A minibinder for this RNA polymerase sigma-24 subunit (ECF subfamily, from unclassified Bacteroidales) faced a mixed chemical problem: a largely helical site where aromatic and aliphatic side chains lay among lysines and glutamates. Covering the nonpolar surface meant living alongside those charges. All structures and binding effects described here came from computation, not from measurement.

The target sequence, possibly a single domain, was: MESTTTIAIPSLDEIYQKYHSVLCFFAYKFTRSYQEAEDIVHSVFEKIIDKKPDIQNEGALKSYLFSSVHNACLNTISKAGVRKKYTDYTTIHESGIDNSSYLIERVEAEILWEVFSKVDALPSECKKVFRMSYIEDMSNQEIADKLGISVNTVKSQKARAKQLLKDSLKELFVLAMAIIKYYN

The 65-residue binder began as: MSLKEKIYRYMDLMERFFKNEEDEELKQEMKELFKEIEEMYEASGGLEQPYLYEFIYYFYQVHIA

Computed backbone of the complex, before any changes:
Amino acid sequence: MESTTTIAIPSLDEIYQKYHSVLCFFAYKFTRSYQEAEDIVHSVFEKIIDKKPDIQNEGALKSYLFSSVHNACLNTISKAGVRKKYTDYTTIHESGIDNSSYLIERVEAEILWEVFSKVDALPSECKKVFRMSYIEDMSNQEIADKLGISVNTVKSQKARAKQLLKDSLKELFVLAMAIIKYYN
Amino acid sequence: MSLKEKIYRYMDLMERFFKNEEDEELKQEMKELFKEIEEMYEASGGLEQPYLYEFIYYFYQVHIA
Repeated sequence: MESTTTIAIPSLDEIYQKYHSVLCFFAYKFTRSYQEAEDIVHSVFEKIIDKKPDIQNEGALKSYLFSSVHNACLNTISKAGVRKKYTDYTTIHESGIDNSSYLIERVEAEILWEVFSKVDALPSECKKVFRMSYIEDMSNQEIADKLGISVNTVKSQKARAKQLLKDSLKELFVLAMAIIKYYN
Repeated sequence: MSLKEKIYRYMDLMERFFKNEEDEELKQEMKELFKEIEEMYEASGGLEQPYLYEFIYYFYQVHIA
């Protein structure tokens, strides 16, 4: 019907550049390997190119991307022999779990995107220290050694990042809690 | 209590936190509850409630830790 609506949605290359970093950090929380996280995110984008899923807007795109990466992470864990058959998790989601469960996951993925986007918007130096501390689980001393800075500098950069995030995330946390509780 | 139920309780505490961010008793309660949630999340292998867990994880790191 409408053949002119595609201008509002970024090209696949623009989507990759925008979401790649956030999706890798999300995947890292499961794989604990940055190389595996990158491989998973890359394969998710390859599947989007191949399957060309019907994505109506950027919110739906975010939900699709986070869900696809999450499912791929579960499959990787299953192949490593850590857990029995995570492929059943994907089948359960596709087998018609009620709409309220699906909608909650979509809302949650959107909320995580906003959180990670605020972290990504931090000034370069404190962003680096914050990610190393809270995403990569590095101690202050490990960060100091790796960056060639003092432990006191690491602490001050973490404090700067925390203060900036307190300011920028407060409204997000309040709104997100209301939305999550409404749909539960 | 299930993991999901504990996370929802944590979010109730988050709402109270924004009413009085200097409530040290509340902060201590939130620290203890988060540790319980973290243990349950790790026991699930990160498979149960990953989106909600990450949401409260960032709140914890920014405001409570």

Each round made substitutions in the parent sequence, the best binder up to that point.

The first round put tyrosine in place of Met11 in helix 1 and serine in place of Glu54 in helix 3, and the predicted hold on the target loosened. Tyr11 lay against target Met177 and Ile180, as methionine had. Ser54 kept target Leu112 but no longer reached Lys29, so the shorter side chain may have contributed.

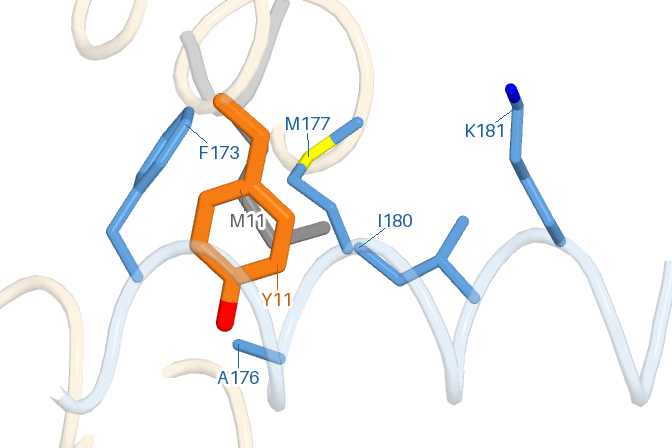
Tyrosine in place of Met11 near target Met177 and Ile180, with the old side chain gray, the new one orange and target residues blue. Dashes in these pictures mark polar contacts in a single prediction; only those that persist from model to model count as bonds in the text.

Glutamate in place of Asp12 in helix 1, with threonine in place of Tyr51 in helix 3, strongly disfavored predicted binding. No reliable pose emerged. Asp12 had formed a salt bridge with target Lys181, while Tyr51 had covered target Phe26, Glu108, Ala109 and Leu112. Since glutamate preserved the charge, losing the ring seemed the likelier cause.

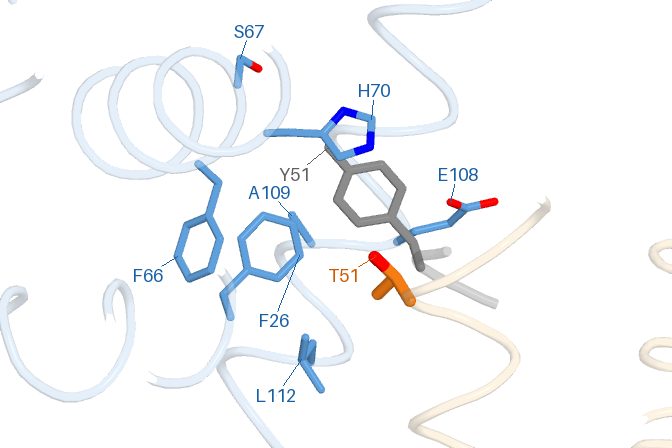
Threonine in place of Tyr51, with target Phe26, Glu108, Ala109 and Leu112.

The binder bearing phenylalanine in place of both Glu54 and Tyr58, in helix 3, outperformed the parent sequence in the predictions and replaced it. Phe54 retained target Lys29 and Leu112 and added Phe26 and Phe30, giving those rings an aromatic neighbor. Phe58 lost target Val119 but stayed among Val115, Phe116, Phe130 and Ile135, a nonpolar pocket that plausibly had little use for a hydroxyl. Neither substitution could be credited separately.

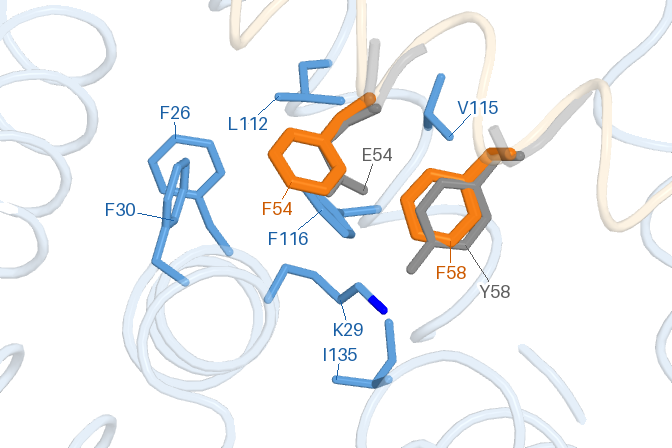
Phenylalanine in place of Glu54 and Tyr58, with target Phe26, Lys29, Phe30, Leu112, Val115, Phe116 and Ile135.

Lysine in place of Leu47, in the loop before helix 3, left predicted affinity about unchanged, and the parent sequence stayed. Leucine had touched target Leu74, Val82 and Tyr86, with a backbone hydrogen bond to Tyr86. Lysine kept only Leu74, suggesting that the other contacts counted for little.

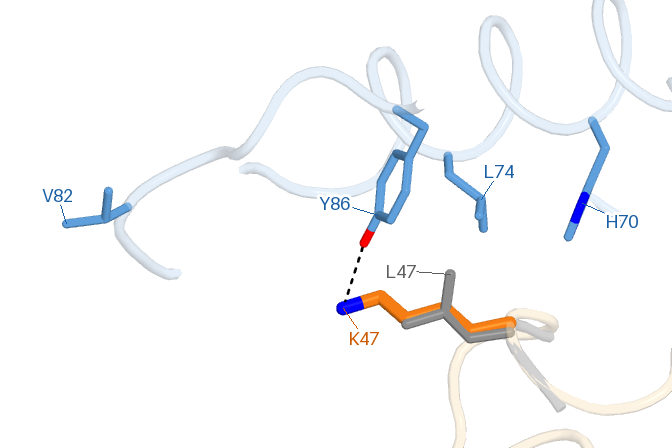
Lysine in place of Leu47, with target His70, Leu74, Val82 and Tyr86.

Next came valine in place of Leu47 and alanine in place of Val62, near the end of helix 3. The modelled hold was much looser. Val47 only grazed target His70 and Leu74. Val62 had nestled against target Phe130, Leu165 and Lys166, whereas alanine made only glancing contact, and binder Gln61 lost its backbone hydrogen bond to target Lys162. Given the tolerance for lysine at 47, the smaller residue at 62 was the stronger suspect.

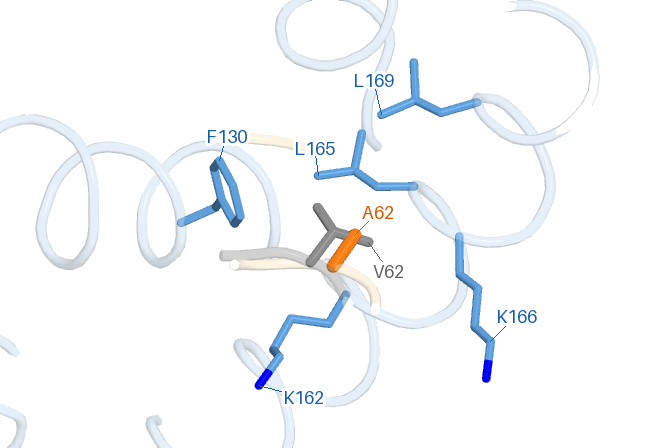
Alanine in place of Val62, with target Phe130, Lys162, Leu165, Lys166 and Leu169.

In helix 1, glutamate in place of Tyr8 and glutamine in place of Met14 disfavored predicted binding. Tyr8 had rested on target Ile180 and Asn184, but glutamate just brushed Asn184. Gln14 kept target Phe173 and lost Met177. Polar groups probably made poorer cover for this greasy stretch.

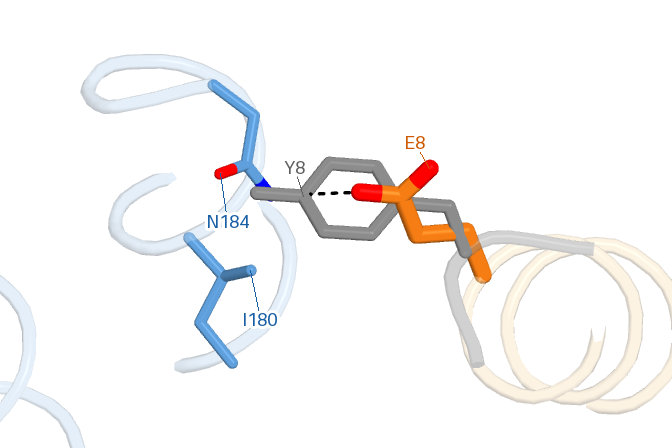
Glutamate in place of Tyr8, with target Ile180 and Asn184.

The binder with tyrosine in place of Phe59, in helix 3, was predicted to underperform the parent sequence. Either ring contacted target Phe173, but binder Met14 now lost that residue, and the salt bridge from binder Glu21 to target Lys170 disappeared. The added hydroxyl may have disturbed the seating of helix 1 and the following loop.

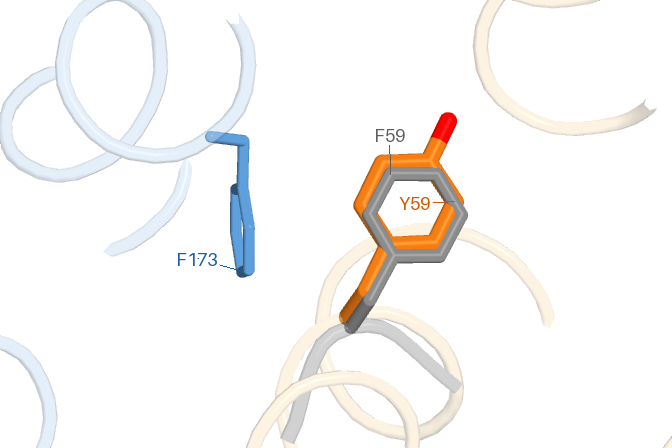
Tyrosine in place of Phe59, with target Phe173.

Glutamate in place of Phe18 in helix 1, with aspartate in place of His63 in helix 3, brought a large computed loss in affinity. The complex could not be placed with confidence. Phe18 had spanned target Lys170, Phe173, Val174 and Met177, and His63 had leaned on target Lys166. Despite the nearby lysines, carboxylates were presumably poor replacements for that packing.

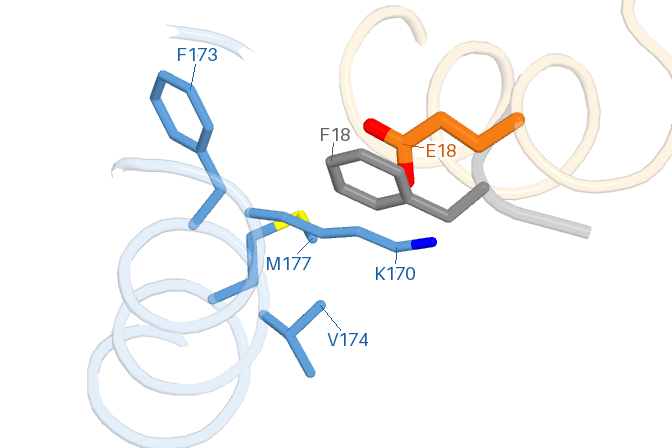
Glutamate in place of Phe18, overlaid on the earlier pose, with target Lys170, Phe173, Val174 and Met177.

With asparagine in place of Phe58, the predicted hold became far looser. Again there was no trustworthy pose. A small amide would have left the pocket of target Val115, Phe116, Phe130 and Ile135 underfilled and been costly to strip of water. This lone substitution marked position 58 as a likely anchor.

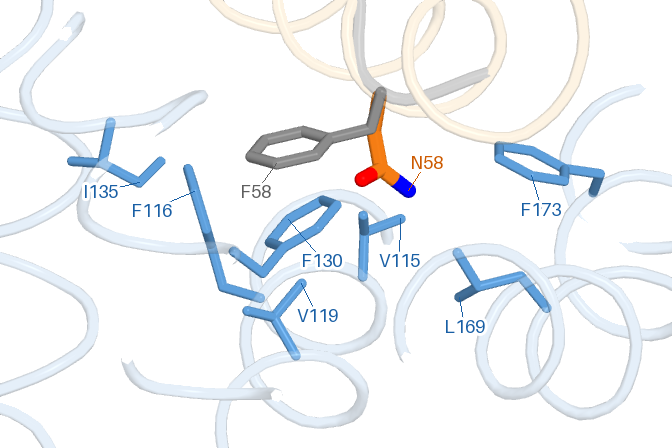
Asparagine in place of Phe58, overlaid on the earlier pose, with target Val115, Phe116, Phe130 and Ile135.

Tyrosine in place of Phe59, now with isoleucine in place of Val62, was roughly neutral for predicted binding and was not kept. Tyr59 still touched target Phe173, with the same losses at binder Met14 and Glu21. Ile62 kept target Leu165 and Lys166 and traded Phe130 for Phe173. Since tyrosine alone had fared worse, the slightly larger branched residue apparently compensated.

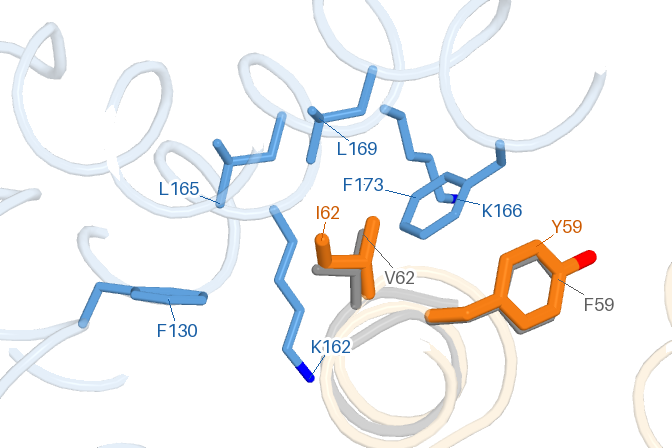
Isoleucine in place of Val62 and tyrosine in place of Phe59, with target Phe130, Leu165, Lys166 and Phe173.

The binder carrying methionine in place of Tyr51 and glutamate in place of Gln61, both in helix 3, fell short of the parent sequence in the predictions. Tyr51 had by now been lying against target Phe66, Glu105, Glu108 and Ala109, whereas methionine reached only Glu108 and Leu112. Glu61 gave up glutamine's packing on target Tyr134 and its backbone hydrogen bond to Lys162. Either loss could have mattered.

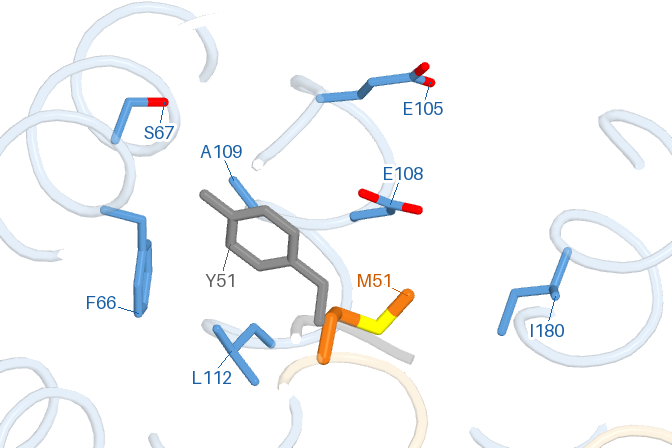
Methionine in place of Tyr51, with target Phe66, Glu105, Glu108, Ala109 and Leu112.

Phenylalanine in place of Leu52 in helix 3, with alanine in place of Val62, gave a steep drop in predicted affinity. Phe52 added target Ile111 to leucine's Glu108 and Ile180, although binder Phe55 lost target Met177 and Ile180. Ala62 withdrew from target Phe130, Leu165 and Lys166, and the hydrogen bond from binder Gln61 vanished again. The repetition implicated alanine without isolating it.

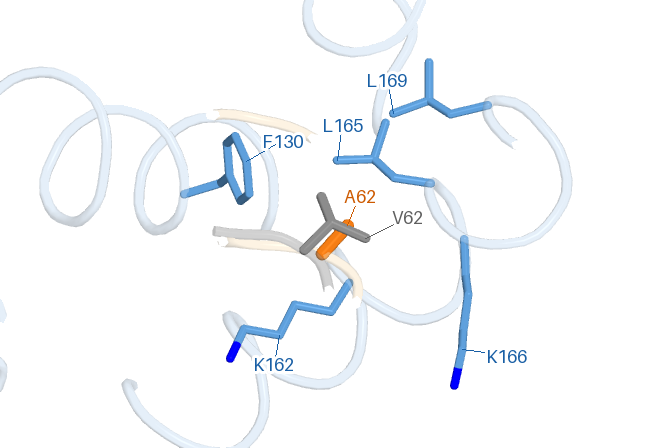
Alanine in place of Val62, with target Phe130, Lys162, Leu165 and Lys166.

Another round put tyrosine in place of both Lys4, early in helix 1, and Phe58. The computed hold was much looser. Tyr4 preserved the hydrogen bond to target Asn184 and added packing there, while binder Tyr8 lost target Ile180. Tyr58 had the same neighbors as phenylalanine. Burying its hydroxyl may have been costly, but the contacts did not explain so large a decline.

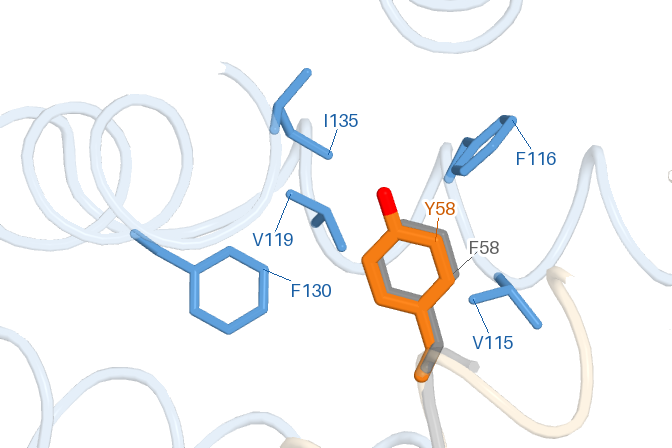
Tyrosine in place of Phe58, with target Val115, Phe116, Phe130 and Ile135.

Leucine in place of Met14 made little difference to predicted binding, so methionine remained. Leucine kept target Phe173 and lost Met177, while binder Met11 and Glu15 gained contact with target Phe173. Glutamine had also lost Met177, so that contact alone probably did not explain the earlier decline.

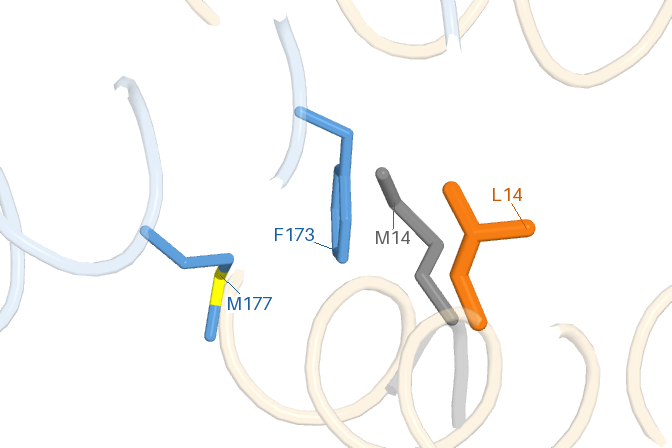
Leucine in place of Met14, with target Phe173 and Met177.

The binder with tryptophan in place of both Tyr51 and Phe59 did far worse than the parent sequence in the predictions. Trp51 gained target Phe26 and Leu112 and lost Glu105, but binder Gly46 lost its backbone hydrogen bond to target His70. Trp59 still touched only target Phe173 and, like tyrosine, came with lost contacts at binder Met14 and Glu21. The bulkier rings may have crowded the interface.

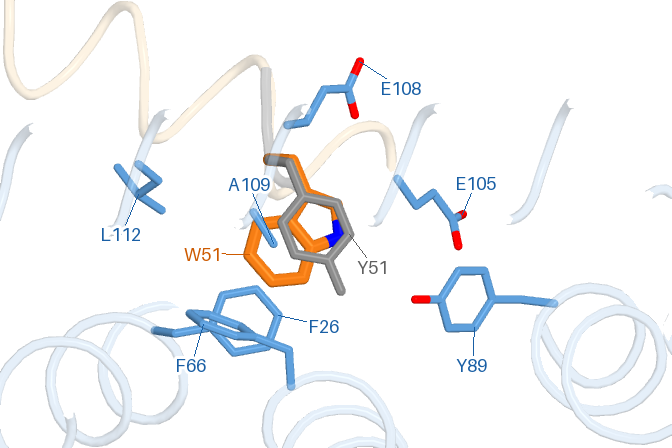
Tryptophan in place of Tyr51, with target Phe26, Phe66, Glu108, Ala109 and Leu112.

Arginine in place of Tyr41 in helix 2, with tryptophan in place of Val62, produced a large loss in modelled affinity. No dependable pose was found. Tyr41 had only skimmed target Phe30, so suspicion fell on fitting an indole into valine's space beside target Phe130, Leu165 and Lys166.

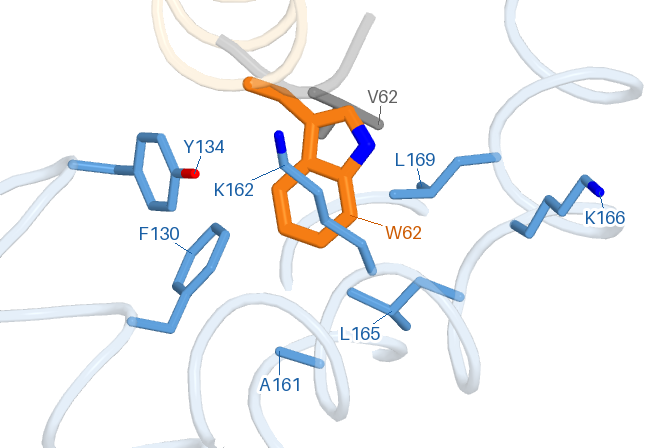
Tryptophan in place of Val62, with target Phe130, Leu165 and Lys166.

With methionine in place of Phe59, the predicted hold tightened, and the substitution was kept. Methionine retained target Phe173 and also reached Leu169, perhaps because a flexible chain could settle where rigid rings could not. Binder Met11 and Glu15 gained target Phe173, and binder Phe55 gained target Val115. The improvement came despite the loss of the salt bridge from binder Asp12 to target Lys181 and some contact with Met177.

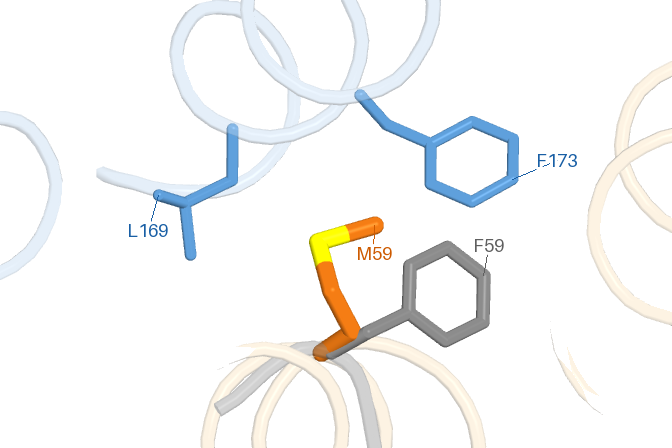
Methionine in place of Phe59, with target Leu169 and Phe173.

That binder, carrying Phe54, Phe58 and Met59, was the best overall, with a confidently modelled interface and much better predicted binding than the start: MSLKEKIYRYMDLMERFFKNEEDEELKQEMKELFKEIEEMYEASGGLEQPYLYFFIYFMYQVHIA

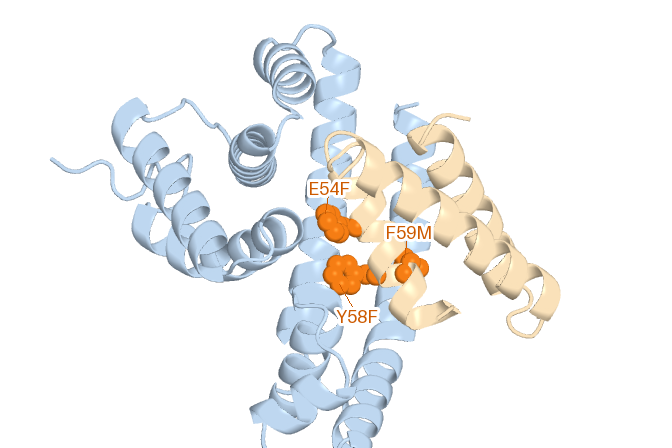
The final complex, with the target pale blue, the binder pale orange and side chains differing from the start as orange spheres.

The predictions favored a nonpolar face on binder helix 3, fitted closely to the target. They preferred phenylalanine at 58 in the pocket around target Phe116 and Phe130, and flexible methionine at 59 against target Leu169 and Phe173. Paired substitutions pointed, less certainly, to phenylalanine at 54 beside target Phe26 and Phe30, tyrosine at 51 near target Phe66 and Ala109, and valine or isoleucine at 62 by target Leu165. Binder Phe55, never varied, packed against target Ile111 and Phe173, and Tyr8, Met11 and Phe18 extended the cover along target residues 170 to 184. Positions 14 and 47 tolerated leucine and lysine, respectively. The predictions argued against a small polar residue at 58, larger rings at 59 and, more tentatively, alanine or tryptophan at 62 and carboxylates in place of the helix 1 aromatics.